# Reshaping a minibinder against a streptococcal Rrf2 regulator

The target, an Rrf2 family transcriptional regulator from Streptococcus: MKQSVQLSDAVHIMVYITVEKDPALLKSRVIASSIQTNPSNVRKIMANLKKSGLIVTQQGKVTPQLARPAEAISLLDIFKSLPGDNHLLQVDTKTNMDCVIGANIQDTLKATYDKLQANVEKEMAEISLAQLTADLSEKAIAKDSSQEQKLSDFVQKREA

The starting minibinder, 63 residues long: PSPALFDYFLRLVERAVEARRNGEIDDQEFDDAIDEIMEEAYRRGLSPDEVLELLDVGEEENQ

Structure prediction before any mutation:
């Protein structure tokens, strides 16, 4: 199974945009430094986030902003913004159709994988960007209380 | 957005790539320039798919 690093990077970008107010720190190269990826990867993820309606360009500025409140953006929304078919589990389609097992395993696993996919997507839909940002903010403050001034307002949005 | 508008931004990306290649701008200046080009492209009506296409050209190779 391929690791979903792209989802992690997309969530990282969305949380970063949620908490960061300084336009100079919202440049692709600065965000890329936070993730430890290249700026072109950040630009591609941001273009897909914009295509999905999750971020917009602030009028007259180069800076991104959320298209709607963080409470109204789900982990599922971010997941669906990624390119591709978004299937977490892939059925091997190159099985031997001349074998009774090989001829029937693909349909058997597809039914199971579709059910697992639907369950994961339901769970993702119940997790908001606000909840992720609140959890991150709480952990950051616990590690370094000086972060409270910047991050405490996001902890108050946990229930949204 | 028109093909002419896409071509305008493509030329801006290509000029930024060439400027970096020639040493006229450094990597930080290049990345900042690409950000500005892309945001202006969005503002003037290029779709995210069109911007993704511009990014592929700017990242892959200077031609």
């Amino acid at each position: 199974m391929k690791q979903s690093v792209q989802l992690s990077d997309a969530v990282h970008i969305m949380v970063y945009i949620t908490v960061e107010k300084d336009p100079a720190l919202l440049k692709s190269r600065v965000i890329a430094s936070s993730i430890q990826t290249n700026p072109s990867n950040v630009r591609k993820i941001m273009a897909n986030l914009k295509k999905s309606g999750l971020i917009v360009t602030q009028q007259g500025k180069v800076t991104p902003q959320l298209a709607r409140p963080a409470e109204a953006i789900s982990l599922l929304d971010i997941f669906k913004s990624l390119p591709g078919d978004n299937h977490l589990l892939q059925v091997d389609t190159k099985t031997n159709m001349d074998c009774v097992i090989g001829a029937n395993i693909q349909d058997t696993l597809k039914a199971t994988y579709d059910k697992l996919q639907a369950n994961v997507e339901k769970e993702m839909a119940e997790i908001s960007l606000a909840q992720l940002t609140a959890d991150l903010s709480e952990k950051a403050i616990a590690k370094d209380s000086s972060q409270e001034q910047k991050l405490s307002d996001f902890v108050q949005k946990r229930e949204a | 957005p028109s093909p002419a508008l896409f071509d305008y931004f493509l030329r801006l990306v290509e000029r930024a790539v060439e400027a970096r290649r020639n040493g006229e701008i450094d990597d930080q200046e290049f990345d900042d320039a690409i950000d500005e080009i892309m945001e202006e492209a969005y503002r003037r009506g290029l779709s995210p798919d069109e911007v993704l296409e511009l990014l592929d050209v700017g990242e892959e190779e200077n031609q």

The site was rich in positive charge. Binder helix 2 lay against target K27, S28, R29, P39 and R43 and reached the target loop spanning T57 to V62. Helix 3 ran along target S40, R43, K44, A47, K50 and K51. All structures and binding outcomes here were computed, not measured.

Each step altered the incumbent, the best design so far. Changes always refer to binder residues.

## Step 1: Q28L+D32L+L55E

Q28 had rested on target R29, D32 had formed salt bridges with target K27 and R29, and L55 had lain against target R43 and K44. One would have expected this variant to bind far more weakly than the incumbent. It had no reliable placement on the target. Losing the charge of D32 or the packing of L55 may have contributed.

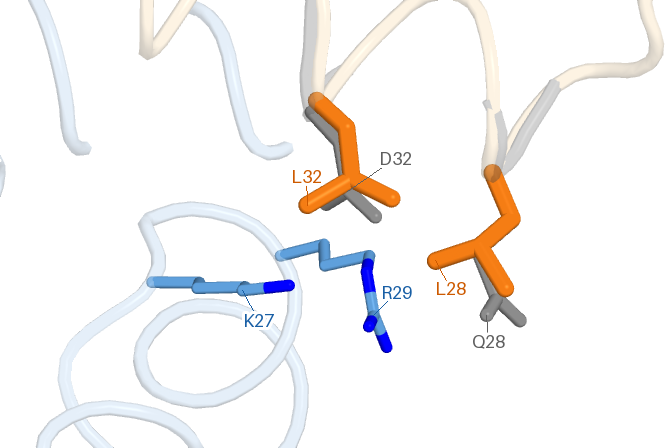
D32L and Q28L overlaid on the earlier pose near target K27 and R29, with old side chains gray, new ones orange and target residues blue. In every panel, a dashed line is a polar contact in that particular model; the text goes by what most predictions agree on, which may be fewer bonds.

## Step 2: D56E

D56 had formed a salt bridge with target K44. D56E left predicted binding about unchanged, and the incumbent stayed. The longer glutamate made no lasting contact, suggesting that this bridge contributed little.

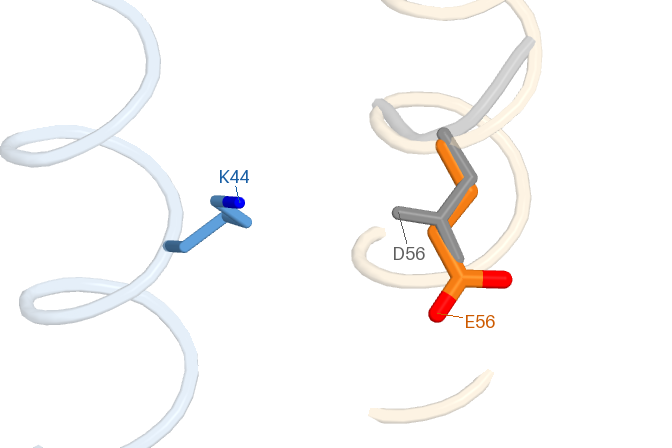
D56E beside target K44.

## Step 3: D31E+L52K

D31 had touched target R29 and P39 and paired with target R43, while L52 had covered target K44 and A47. On a quick computational pass, D31E+L52K seemed to hurt binding. E31 kept its partners and added a backbone hydrogen bond to target R43. K52 left target K44 and hydrogen-bonded to target N48. A positive charge may have been unwelcome on this basic surface.

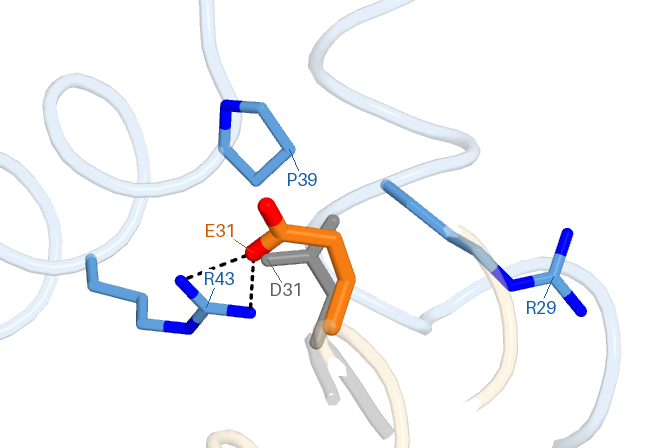
D31E among target R29, P39 and R43.

## Step 4: E59D

E59 had leaned on and hydrogen-bonded to target S40 while pairing with target K44. Carrying E59D, the binder was predicted to bind better and became the incumbent. D59 kept both polar bonds but not the packing, and binder D32 lost its bridge to target K27. The shorter acid perhaps made the same bonds with less flexibility to surrender.

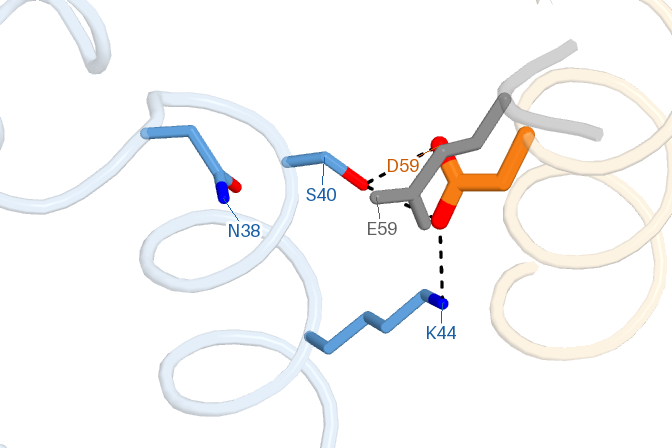
E59D with target N38, S40 and K44.

## Step 5: I34L+E39Q+L52Q

I34 had touched target R43, E39 target T57 and V62, and L52 target K44 and A47. Predicted affinity after these changes stood far below the incumbent's. No dependable complex emerged. Disturbed nonpolar packing at binder positions 34 and 52 was one possible cause.

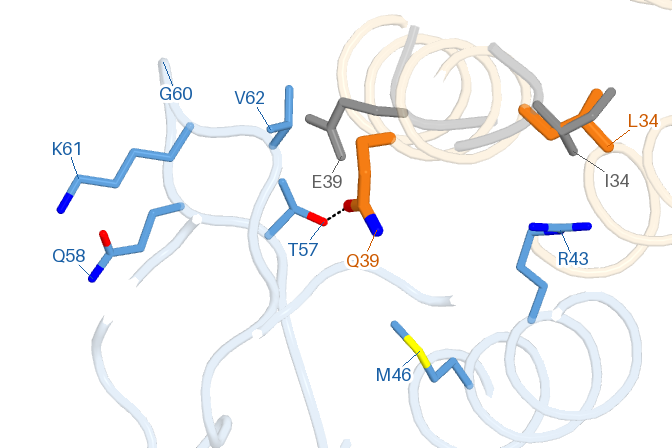
E39Q and I34L near target R43, T57 and V62.

## Step 6: E39L+G58E

E39 had lain against target T57 and V62, while G58 had no regular partner. One would have expected this variant to bind more tightly than the incumbent, and both changes were kept. L39 held the same loop contacts, and E58 gained a salt bridge to target R43. Binder L52 shifted from target K44 to N48, and binder D31 lost a backbone hydrogen bond to target R43. Either a more hydrophobic loop contact or the new charge pair could have explained the gain.

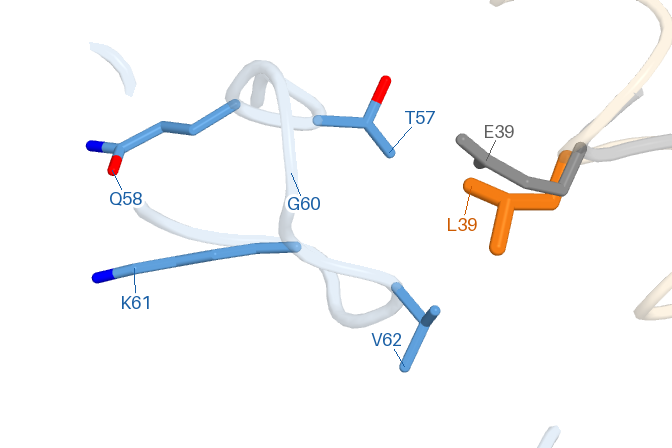
E39L beside the target loop, including T57 and V62.

## Step 7: Q28R+I34V+E58A

Q28 had touched target R29, while I34 had packed against target R43 and E58 had paired with it. These changes weakened predicted binding. V34 kept its contact, but R28 brought a like charge close to target R29, and A58 lost the salt bridge. Poorer charge matching was a likely cause.

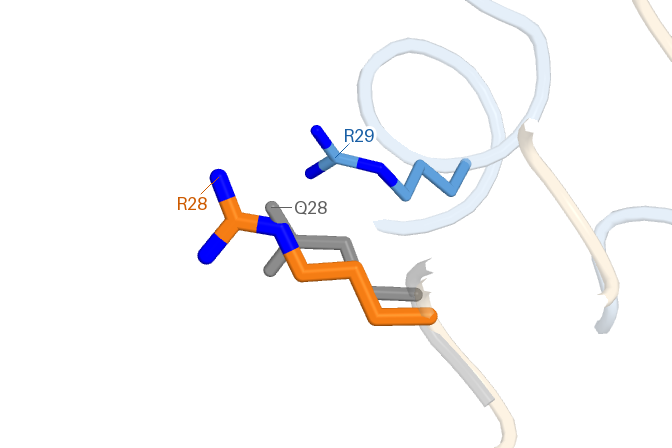
Q28R beside target R29.

## Step 8: Q28A+D31Q+R43Q

Q28 had touched target R29, and D31 had met target R29, P39 and R43. The binder's own R43 had only grazed target V62. A quick computational pass suggested that the trio helped binding, and it was carried forward.

A28 still touched target R29. Q31 kept its packing and exchanged the salt bridge with target R43 for side-chain and backbone hydrogen bonds. Binder Q43 hydrogen-bonded to the backbone of target K61. Removing an arginine near a basic target may also have helped, though no change was tested alone.

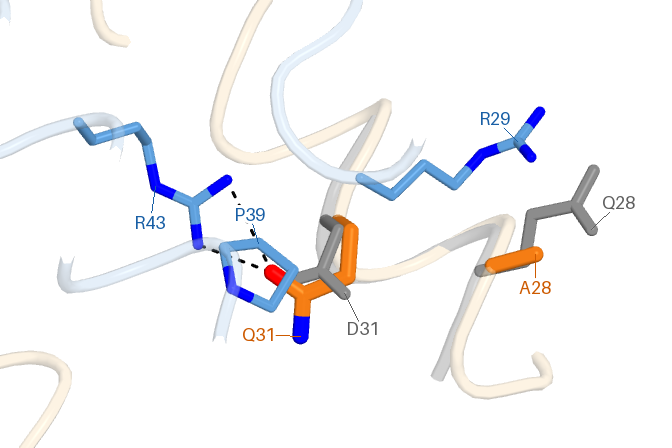
D31Q and Q28A with target R29, P39 and R43.

## Step 9: D35A+D49S+E58R

D35 had hydrogen-bonded to the side chain and backbone of target S28. Both D35 and E58 had paired with target R43, and D49 with target K51. Carrying these changes, the binder was predicted to bind far worse than the incumbent. It could not be placed with confidence, plausibly because three acids facing basic residues were gone.

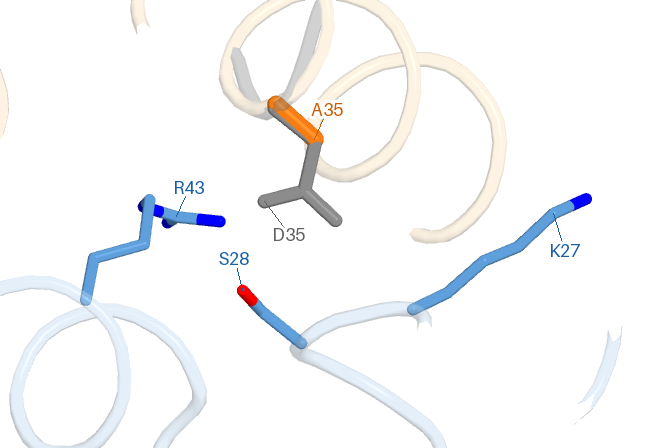
D35A overlaid on the earlier pose near target K27, S28 and R43.

## Step 10: D35E

D35 had linked target S28 and R43. Predicted affinity after D35E stood below the incumbent's. E35 preserved those links, but neighbors suffered: A28 left target R29, Q31 lost its backbone hydrogen bond to target R43, and D32 lost a bridge to target K27 that the incumbent had regained. The extra methylene probably nudged helix 2 out of position.

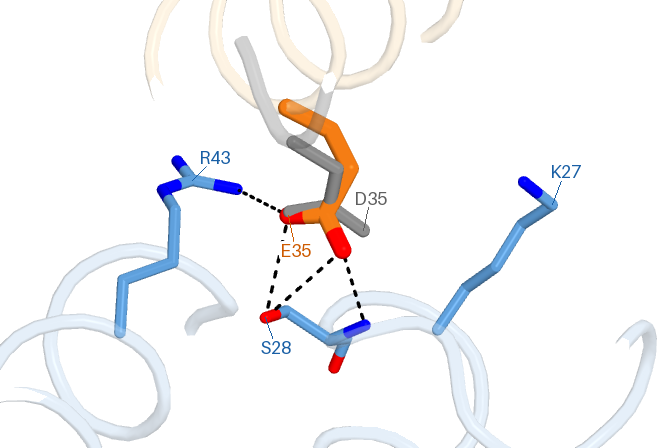
D35E with target K27, S28 and R43.

## Step 11: Q31N+L52I

Q31 had touched target R29 and P39 and hydrogen-bonded to target R43, while L52 had covered target K44 and A47. One would have expected this variant to bind more weakly than the incumbent. N31 lost the backbone hydrogen bond, I52 touched only target A47, and binder P48 left target K50. With the chemistry conserved, reach and branching seemed to matter.

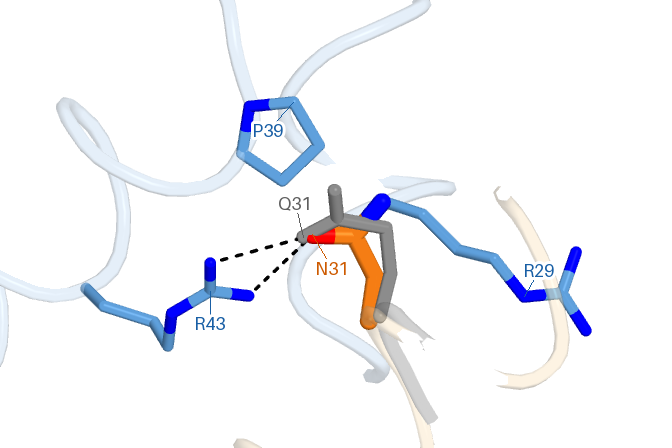
Q31N among target R29, P39 and R43.

## Step 12: Q31D+L55E+E58G

Q31, L55 and E58 had all engaged target R43, through hydrogen bonds, packing and a salt bridge respectively. The changes weakened modelled binding. D31 and E55 each paired with target R43, but G58 lost contact, D31 left target R29, and binder L39 moved from target T57 to K61. New salt bridges apparently did not repay the losses.

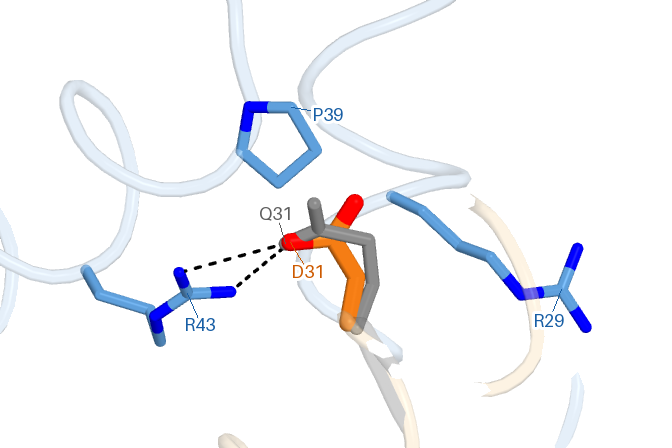
Q31D among target R29, P39 and R43.

## Step 13: F30Y+L39Y+L55I

F30 had lacked a consistent partner, L39 had touched target T57 and V62, and L55 target R43 and K44. On a quick computational pass, the set seemed to help binding, and it became the incumbent.

Y39 extended its packing to target G60 and K61 and hydrogen-bonded to the G60 backbone. Y30 still had no partner, I55 kept the old contacts, and Q31 lost its backbone bond to target R43. Tyrosine's fuller coverage of the loop was the likeliest benefit, although it was not isolated.

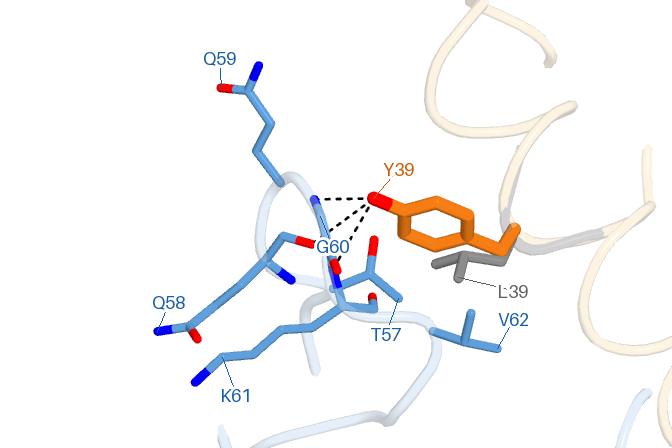
L39Y beside target loop residues T57 through V62.

## Step 14: E36D+D59R

E36 had touched target V62, and D59 had bonded to target S40 and K44. Carrying E36D+D59R, the binder was predicted to bind far worse than the incumbent. No trustworthy arrangement appeared. Arginine probably turned attraction to target K44 into repulsion, though shortening E36 could also have mattered.

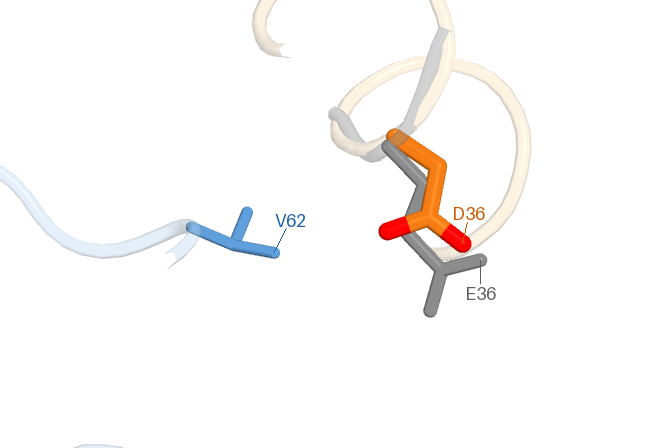
E36D overlaid on the earlier pose beside target V62.

## Step 15: D32N+M38W+D59E

D32 had paired with target K27 and R29, M38 had brushed target R43, and D59 had held target S40 and K44. Computed affinity afterward stood below the incumbent's. N32 merely touched target K27, and W38 packed against target R43, which lost its bridge to binder E58. E59 kept its partners but undid step 4. That reversal and the missing salt bridges probably shared the blame.

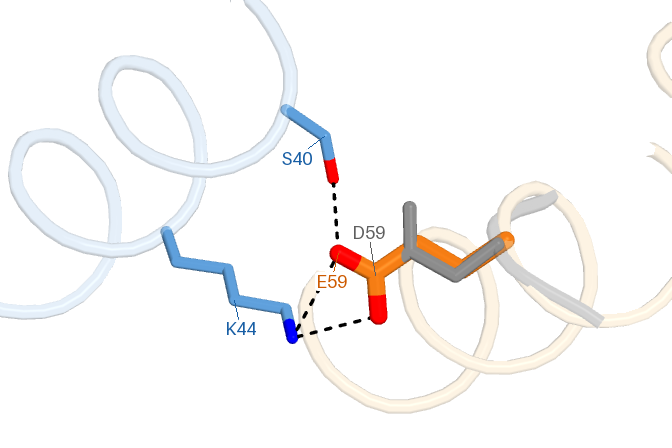
D59E with target S40 and K44.

## Step 16: D35Y+P48F+I55D

D35 had held target S28 and R43, P48 had touched target K50 and K51, and I55 target R43 and K44. One would have expected this variant to bind far more weakly than the incumbent. Its placement was uncertain. Since even glutamate had been unfavorable at binder position 35, a bulky tyrosine there was a natural suspect.

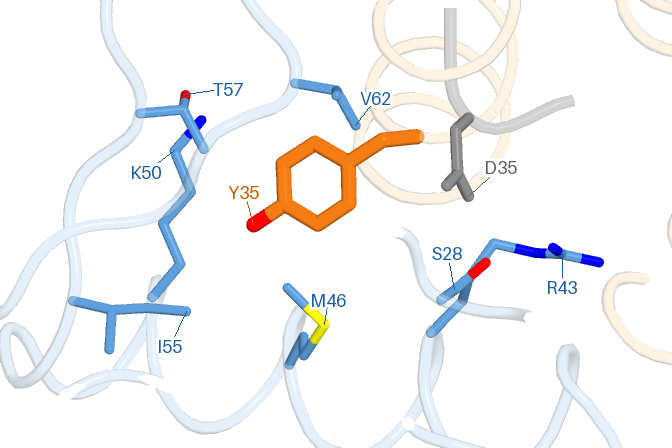
D35Y among target residues including S28, R43 and M46.

## Step 17: I34L+L52H+E58V

I34 and E58 had engaged target R43, while L52 had covered target K44 and A47. These changes greatly weakened predicted binding. With no credible complex, contacts could not explain why, although step 5 had also altered binder positions 34 and 52 and fared similarly.

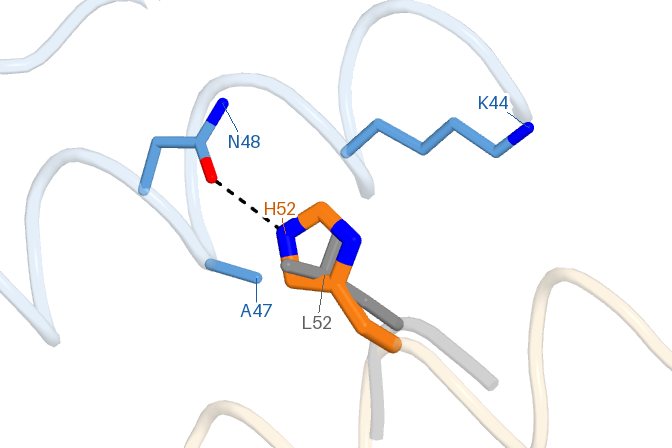
L52H near target K44, A47 and N48.

## Step 18: Y42A+D59E

Y42 had rested on target K50, and D59 had bonded to target S40 and K44. A quick computational pass suggested that the pair hurt binding badly. No reliable pose remained. Earlier designs had docked with E59, so losing the aromatic ring against the lysine probably did much of the damage.

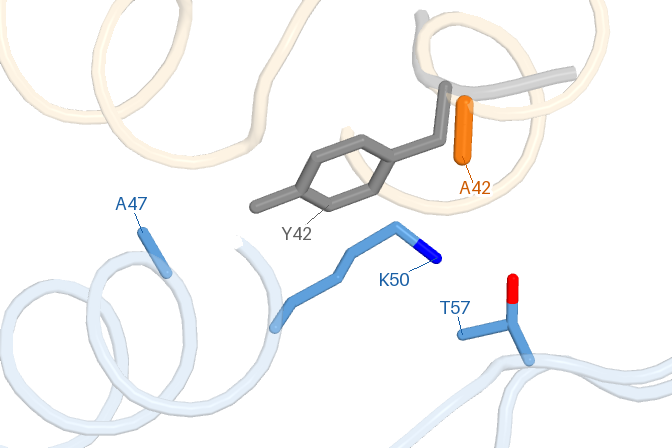
Y42A overlaid on the earlier pose near target A47, K50 and T57.

## The resulting design

The best design came from step 13 and was predicted to bind far better than the start, with a confidently modelled interface. It carried Q28A+F30Y+D31Q+E39Y+R43Q+L55I+G58E+E59D.

Its sequence: PSPALFDYFLRLVERAVEARRNGEIDDAEYQDAIDEIMYEAYQRGLSPDEVLELIDVEDEENQ

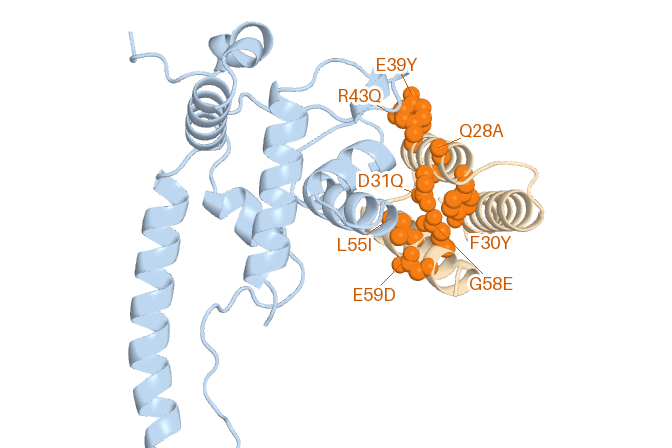
The final complex, with the target pale blue, the binder pale orange and side chains differing from the start as orange spheres.

## What the target wanted

The predictions favored well-placed acids facing the basic surface. The clearest evidence concerned length: aspartate beat glutamate at binder position 35, against target S28 and R43, and at 59, against target S40 and K44. Combined changes also supported binder D32, opposite target K27 and R29, and E58, opposite target R43. Not every salt bridge counted equally: that of D56 seemed dispensable, and neutral Q31 served well.

Around these charges, the favored binder packed I34 and I55 against target R43, L52 against target K44 and A47, Y42 against target K50, and Y39 across the target loop. These preferences came from grouped changes and were less certain individually.

The predictions argued against adding positive charge at binder positions 28, 52, 58 or 59, stripping away the paired acids, putting an acid at 55, or replacing I34, Y42 or L52.